Editing a nanobody against a lipoyl-binding domain-containing protein

The target was a lipoyl-binding domain-containing protein from Anaerolineae. Its site consisted mostly of beta strands, along with several loops. The binder was a nanobody of 118 residues. All structures and binding outcomes here came from computation, and none was measured.

Target sequence: MEKYRVFIGENEYLIEIDGDRIWINGQPIYAGIHFLNENGLFMVEKDTGKREFYIEPQEDGTYRVITRGLQVDAVVESEKGRSKKRAEKKEAGAITAPIPGVVTNILVEAGDAVEHNQVLVVLESMKMLMEFRGPFDGLVEKVAVTKGQKVEKGDEMVRIKKVER

Starting nanobody: QVQLQESGGGLVQPGGSLRLSCAASGSIFGVLAEGWYRQVPGKERELVATIPSEVLRMFADSARGRFTISRGNAKNTVYLQMNNLKPEDTAVYYCWSLQLLPRIIETWGQGTQVTVSS

In silico complex, binder last:
């Protein structure tokens, strides 16, 4: 029996695993879990259907879970030890791919002025379109991808430099 | 737990536009995602658009380049702007929210009809 504490936002879950048996907060869960590829793709199979998840460890020790329509970060602590939380430094204007996909649109060029919430790049993954928007007003410093390019998790796509007056 | 109420549906000609609104009330604690689904009679509800974070929007391929999704300033309203509407967009549109309290709770609005015909 292995025990884990999982935190998603402010919610805490106790996960118990004994072979192929899983309990969440004491409630039994019946699911098949299949690892599909080295990019962190999993399939969870339950009586009610199947659902694909990308699960990627982050530099700060959390796990990013992406599925159709949802992205969450989870902190996982095992009973045998605690996850070390590492300070993560991300450049504020760097727009990176959170999961593998194909770039379908690029709506900016280096040197462009952009506004907060302006669409910068569109990625297709998991049979969905993922629109990435400017986190603040600024100038496009770099466009690191081209239309049709396959990207992997962590690949920088666009970088915005904040311009204050 | 939230309660959701849609508005803004109606009859529109092909090529037209509509803006759907979803007002959320009640507790927003634990909200993981918000968005819109739609349902054609006799078919299952399908995802149209969601907001998983401040900088990320996810859309079904059928909405490519035509729909946008946003939150209001107070973050208690979600908008779906639908442009260049087509007859195949005819459906009941449902506002949707996913909360984790500590169980997963899906909340749906009552639905608003969108009809695209000449």
């Amino acid at each position: 029996m292995e025990k884990y504490r999982v935190f998603i936002g402010e919610n805490e879950y106790l996960i118990e695993i004994d072979g192929d048996r899983i309990w969440i907060n004491g409630q039994p869960i019946y699911a098949g879990i299949h690892f599909l590829n080295e990019n962190g793709l999993f399939m969870v199979e339950k009586d009610t259907g199947k659902r694909e998840f990308y699960i990627e460890p982050q530099e700060d020790g959390t796990y990013r879970v992406i599925t159709r329509g949802l992205q969450v970060d989870a902190v996982v602590e095992s009973e045998k030890g605690r996850s070390k939380k590492r300070a993560e430094k991300k450049e504020a204007g760097a727009i990176t791919a959170p999961i593998p996909g194909v770039v379908t649109n690029i709506l900016v060029e280096a040197g462009d002025a952009v506004e907060h919430n302006q669409v910068l790049v569109v990625l297709e993954s998991m049979k969905m379109l993922m629109e990435f928007r400017g986190p603040f007003d600024g100038l496009v410093e770099k466009v690191a991808v081209t239309k049709g390019q396959k990207v992997e998790k962590g690949d920088e796509m666009v970088r915005i430099k904040k311009v204050e007056r | 737990q939230v309660q959701l109420q849609e508005s803004g549906g109606g009859l529109v000609q092909p090529g037209g536009s509509l803006r759907l609104s979803c007002a959320a009330s009640g507790s927003i604690f634990g909200v993981l995602a918000e968005g819109w689904y739609r349902q054609v009679p006799g078919k299952e509800r399908e995802l149209v658009a969601t907001i998983p974070s401040e900088v990320l929007r996810m859309f079904a391929d059928s909405a490519r380049g035509r729909f946008t999704i946003s939150r209001g300033n107070a973050k208690n309203t979600v908008y779906l702007q639908m442009n260049n509407l087509k007859p195949e967009d005819t459906a009941v549109y449902y506002c949707w929210s996913l909360q984790l309290l500590p169980r997963i709770i899906e909340t749906w609005g009552q639905g608003t009809q969108v009809t695209v015909s000449s």

Residues are numbered sequentially along each chain, without an antibody numbering scheme. In the starting model, the nanobody's CDR2 lay along target residues Leu129 to Arg133, joined to them by backbone hydrogen bonds, while CDR3 reached target Ile8, Asn11, Tyr13 and Leu70. Each trial edited the nanobody and was compared with the template, meaning the best design up to that point.

Trial 1. Leu98 in CDR3, which rested against target Leu70, was changed to Phe. The predicted affinity improved, and this variant became the template. Phe98 kept the contact, while binder Trp96 also met Leu70 and binder Leu56 reached target Gln71. The broader ring probably covered the hydrophobic leucine more fully.

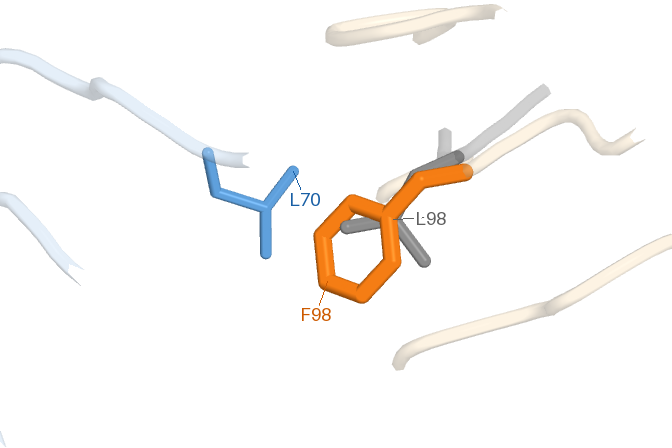
Leu98 to Phe beside target Leu70, with the old side chain gray, the new one orange and target residues blue. In every panel, a dashed line is a polar contact in that particular model; a bond that most other predictions lack is treated as absent in the text.

Trial 2. Val55 in CDR2, whose backbone was hydrogen-bonded to that of target Arg133, was changed to Gly. Set against the template, the variant came out behind in predicted affinity and was dropped. It had no reliable docked position. Glycine can make the same bond, so its flexibility may have loosened this stretch of backbone.

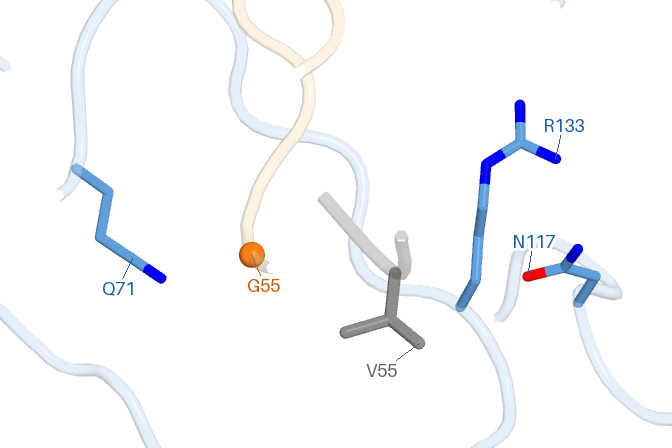
Val55 to Gly, laid onto the template's pose, near target Gln71, Asn117 and Arg133.

Trial 3. The edits were Phe29 to Ser, Val55 to Pro, Phe98 to Leu and Leu101 to Gly. Phe29 had touched target Glu10, Val55 had bonded to Arg133, Phe98 had met Leu70, and Leu101 had grazed Asn11. In the model, the set seemed to hurt binding and was discarded. The complex could not be placed with confidence. Proline lacks a backbone NH, and Leu98 undid the earlier gain, but neither effect was isolated here.

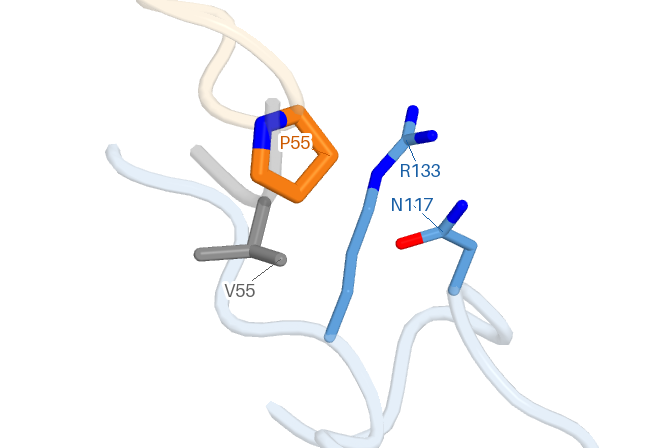
Val55 to Pro near target Asn117 and Arg133.

Trial 4. The edits were Leu32 to Ile, Ser53 to Gly, Phe59 to Leu and Pro102 to Gln. Leu32 had brushed target Ile8 and Val72, and Ser53 had brushed Gln71. Phe59 had paired with the Leu129 backbone and leaned on Glu131, while Pro102 had touched Asn11 and Tyr13, bonding to the latter. The prediction suggested no real difference, so the template stayed. Ile32 settled against Leu70 and Val72, and Leu59 kept both contacts, but Gly53 and Gln102 made no lasting ones. Gains and losses may have cancelled.

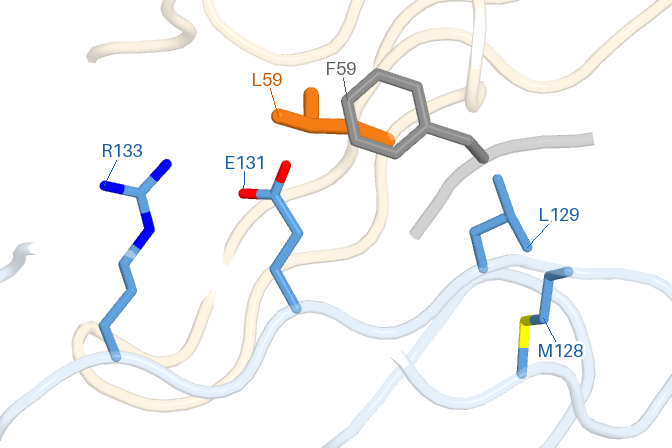
Phe59 to Leu beside target Met128, Leu129, Glu131 and Arg133.

Trial 5. Val55, bonded to target Arg133, was changed to Glu, and Leu100 in CDR3 to Val. Leu100 had lain against target Ile8 and Tyr13, with a backbone bond to Asn11. The computed affinity rose, and both edits were carried forward. Glu55 kept its bond and touched Pro135, while Val100 lay against Ile8 and Asn11, still bonded to the latter. The backbone bond to Tyr13 passed from binder Pro102 to Leu101, and binder Phe29 loosened from Glu10. An acid near Arg133 may have helped, although no salt bridge appeared and either edit could have been responsible.

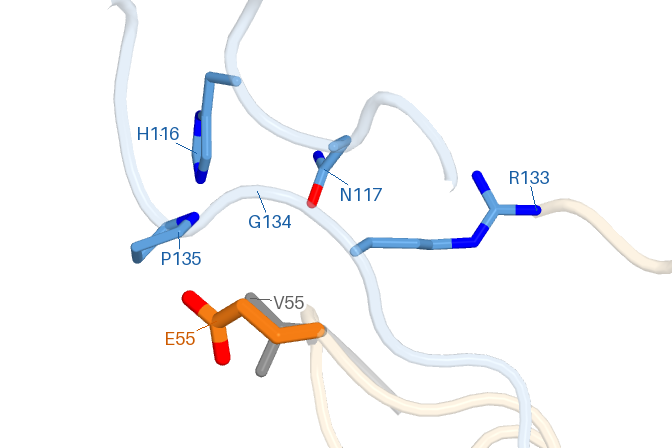
Val55 to Glu among target His116, Asn117, Arg133 and Pro135.

Trial 6. The edits were Glu54 to Asp, Arg57 to Tyr, Phe59 to Tyr and Pro102 to Arg. Glu54 had grazed target Asn117, and Pro102 had grazed Asn11 and Tyr13. Arg57 and Phe59 had paired with the backbones of Glu131 and Leu129, with Arg57 close to the like-charged Arg133. The variant came out ahead in predicted affinity and became the template. Both tyrosines kept the pairing, and Tyr57 lay against Arg133. Asp54 skimmed Asn117 and Arg133, and the Arg102 backbone bonded to Asn11. Relief of charge repulsion was a plausible contributor, though not separately tested.

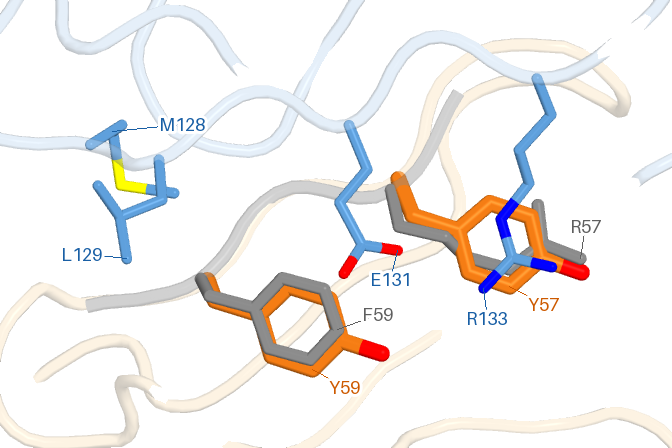
Arg57 to Tyr and Phe59 to Tyr along target Met128, Leu129, Glu131 and Arg133.

Trial 7. CDR2 received Thr50 to Val, Pro52 to Leu, Leu56 to Asn and Tyr57 to Trp. Thr50 had hydrogen-bonded to the backbone of target Gly69, and Pro52 had touched Leu70 and Gln71. Leu56 had rested on Met130 and Phe132, and Tyr57 on Arg133. Modelled binding appeared to suffer badly, and the edits were dropped. No dependable complex emerged. Valine lacks threonine's hydroxyl, and asparagine is a polar partner for a greasy patch, but the blame could not be divided.

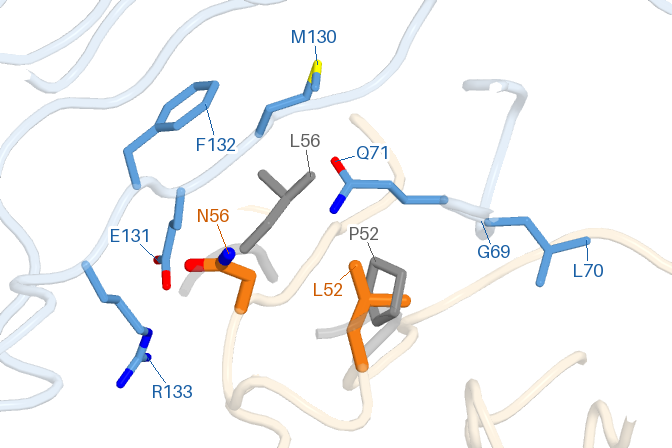
Leu56 to Asn and Pro52 to Leu, laid onto the template's pose, near target Gly69, Leu70, Gln71, Met130 and Phe132.

Trial 8. Tyr57, paired with target Glu131 and lying against Arg133, was changed to Asp. Arg102, whose backbone bonded to target Asn11, was changed to Lys. The prediction pointed to a large loss in affinity, and the template stayed. The binding position became uncertain. Aspartate was the likelier cause, since it favors strand conformations poorly and could repel Glu131, but the lysine was not tested alone.

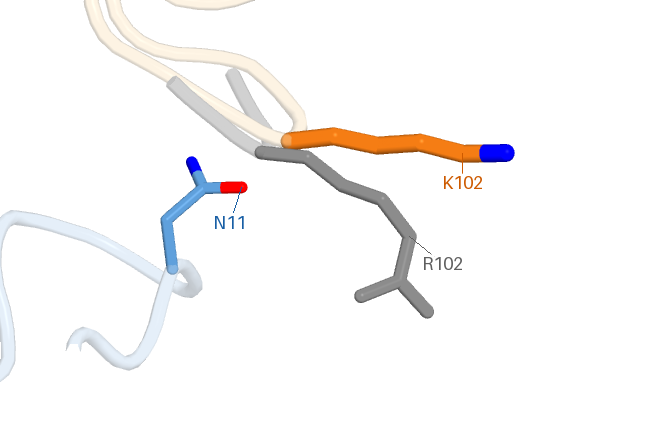
Arg102 to Lys, laid onto the template's pose, beside target Asn11.

Trial 9. Pro52, against target Leu70 and Gln71, was changed to Leu, and Arg103 in CDR3, at the edge of Tyr13, to Gly. The predicted affinity held steady, and neither edit was kept. Leu52 retained both neighbors, and Gly103 brushed Asn11. Binder Leu47 reached target Arg68 and Gly69, and binder Asp54 reached His116, but Val100 and Leu101 lost their hold on Tyr13. These shifts apparently balanced.

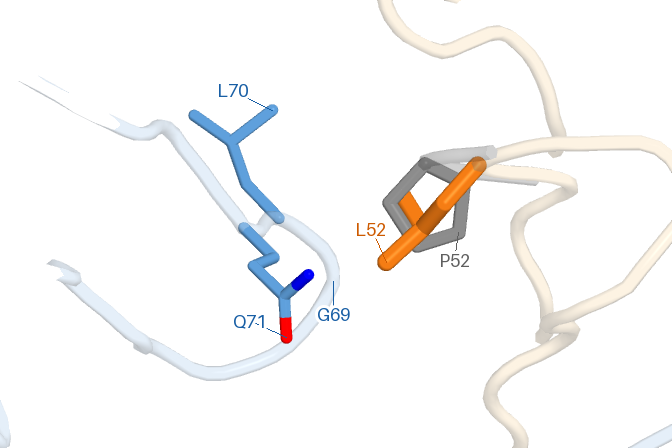
Pro52 to Leu beside target Gly69, Leu70 and Gln71.

Trial 10. Arg103 was changed to Gly and Ile104 to Leu. The arginine had skimmed target Tyr13, and the isoleucine had rested against it. The variant came out even with the template in predicted affinity and was set aside. Both new residues only grazed Tyr13, and binder Leu101 lost its bond there. This suggested some latitude in how CDR3 met the tyrosine.

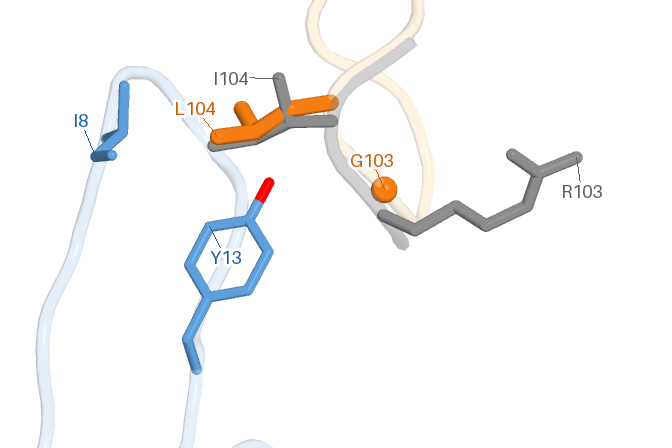
Ile104 to Leu and Arg103 to Gly near target Ile8 and Tyr13.

Trial 11. The edits were Glu55 to Val, Tyr57 to Arg, Phe98 to Leu and Val100 to Leu. Glu55 and Tyr57 had paired with target Arg133 and Glu131, Phe98 had covered Leu70, and Val100 had touched Ile8, Asn11 and Tyr13. The set seemed to hurt computed binding severely and was rejected. No trustworthy placement was found. Every edit restored a starting residue, which supported the collective value of the replacements without ranking them.

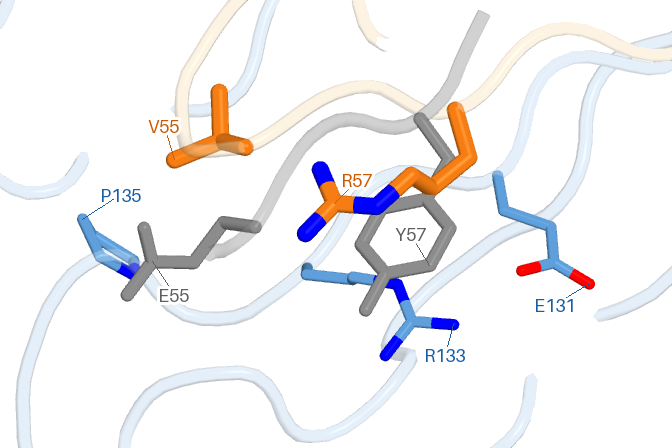
Tyr57 to Arg and Glu55 to Val near target Glu131, Arg133 and Pro135.

Trial 12. Phe29 in CDR1, only just touching target Glu10, was changed to Met. Met58 in CDR2, lying between target Gly69 and Met128, was changed to Trp. The model indicated a large loss in affinity, so the template stayed. The variant had no convincing docked position. Since Phe29 was peripheral, the likelier explanation was that rigid, bulky tryptophan did not fit where flexible methionine had.

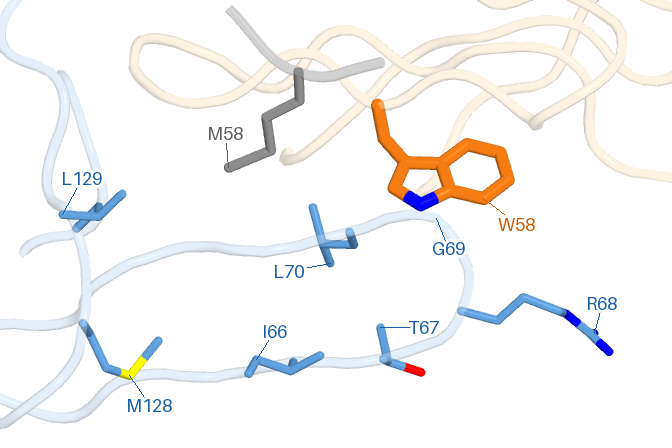
Met58 to Trp near target Ile66 to Leu70, Met128 and Leu129.

Trial 13. Arg103, in slight contact with target Tyr13, was changed to Gly on its own. The predicted affinity was essentially unchanged, and the edit was not kept. Gly103 still grazed Tyr13, so the arginine side chain had apparently contributed little.

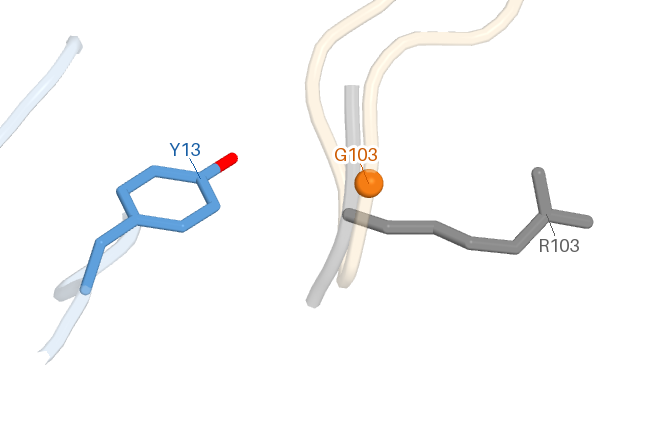
Arg103 to Gly beside target Tyr13.

Trial 14. Tyr59, paired with the backbone of target Leu129 and leaning on Glu131, was changed to Trp. The variant fell far behind the template in predicted affinity and was dropped. Its placement was unreliable. Phe, Leu and Tyr had all maintained the pairing here, so the larger double ring probably exceeded the available room.

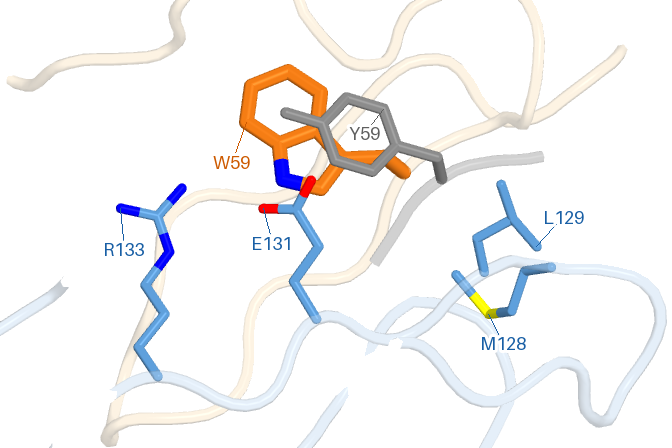
Tyr59 to Trp beside target Met128, Leu129, Glu131 and Arg133.

Trial 15. Phe29, at the fringe of target Glu10, was changed to Asn, and Asp54, which skimmed Asn117 and Arg133, to Gly. The pair seemed to weaken modelled binding and was discarded. Neither new residue held a contact, and binder Glu55 lost its backbone bond to Arg133. Glycine may have made this part of CDR2 too mobile, as suspected at position 55, though Asn29 could not be excluded.

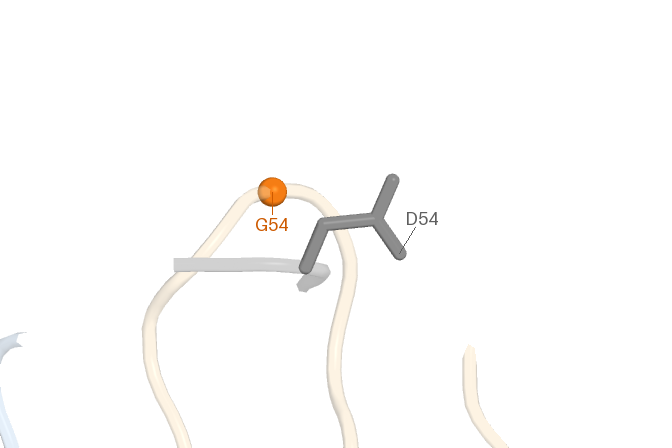
Asp54 to Gly, with no target residue close enough to be drawn.

Trial 16. The edits were Glu34 to Ile, Pro52 to Leu, Arg103 to Gly and Ile104 to Leu. Glu34 in CDR1 had no lasting target contact, Pro52 had met target Leu70 and Gln71, and the other two had bordered Tyr13. The prediction pointed to a gain in affinity, and all were carried forward. Leu52 kept its neighbors, the Gly103 backbone bonded to Asn11, and Leu104 lay against Ile8 and Tyr13. Binder Leu47 and Asp54 gained the contacts seen in trial 9, while Val100 released Asn11 and Tyr13. Ile34, the only previously untried edit, made no steady contact. It may have acted through the nanobody's own structure, or the others may have worked only in combination.

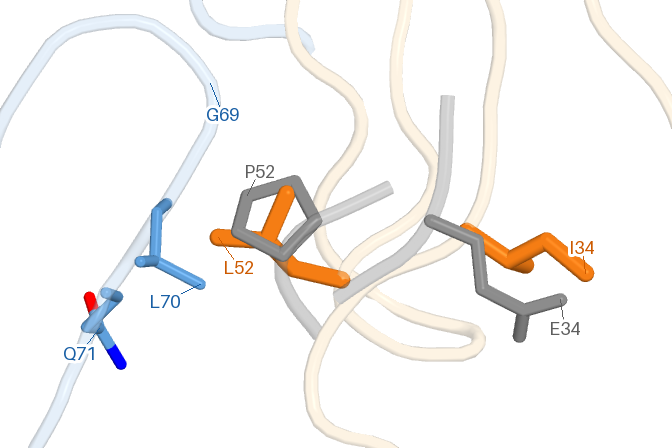
Pro52 to Leu and Glu34 to Ile, shown with target Gly69, Leu70 and Gln71.

Trial 17. Phe29, by then without a stable target contact, was changed to Lys. The predicted affinity improved, and the variant became the template. Lys29 also stayed clear of the target, so the contacts did not explain the gain.

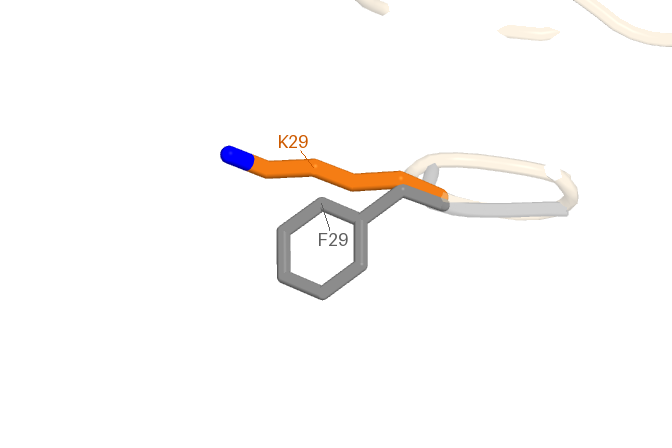
Phe29 to Lys, with no target residue close enough to be drawn.

The trial 17 design was the best overall, with a confidently modelled interface and predicted binding far better than at the start.

Final nanobody: QVQLQESGGGLVQPGGSLRLSCAASGSIKGVLAIGWYRQVPGKERELVATILSDELYMYADSARGRFTISRGNAKNTVYLQMNNLKPEDTAVYYCWSFQVLRGLIETWGQGTQVTVSS

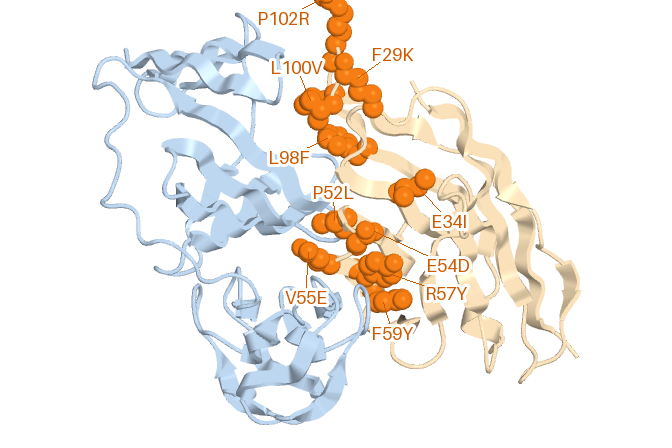
The whole final complex, with the target pale blue, the binder pale orange and side chains that differ from the start as orange spheres.

The predictions favored a binder whose CDR2 paired, backbone to backbone, with target Arg133, Glu131 and Leu129 through positions 55, 57 and 59. The preferred side chains there were Glu, Tyr and Tyr, although each arrived with other edits. Between them, hydrophobic Leu56 lay on target Met130 and Phe132, and slender Met58 fitted against Gly69 and Met128. Binder Thr50 supplied a hydrogen bond to Gly69.

Around target Leu70, the predictions favored hydrophobic cover from binder Leu52, Trp96 and especially Phe98. Further along CDR3, aliphatic Val100 and Leu104 met target Ile8, with Leu104 also on Tyr13, while the backbones of positions 101 and 103 bonded to Asn11. Away from the interface, Lys was preferred to Phe at 29.

The clearest things to avoid, by these predictions, were Gly at 55 and Trp at 59. Gly at 54, Pro at 55, Trp at 58, a polar residue at 56, loss of the hydroxyl at 50, and Asp, Trp or a return to Arg at 57 were also suspect, but their predicted losses all came in combination with other edits.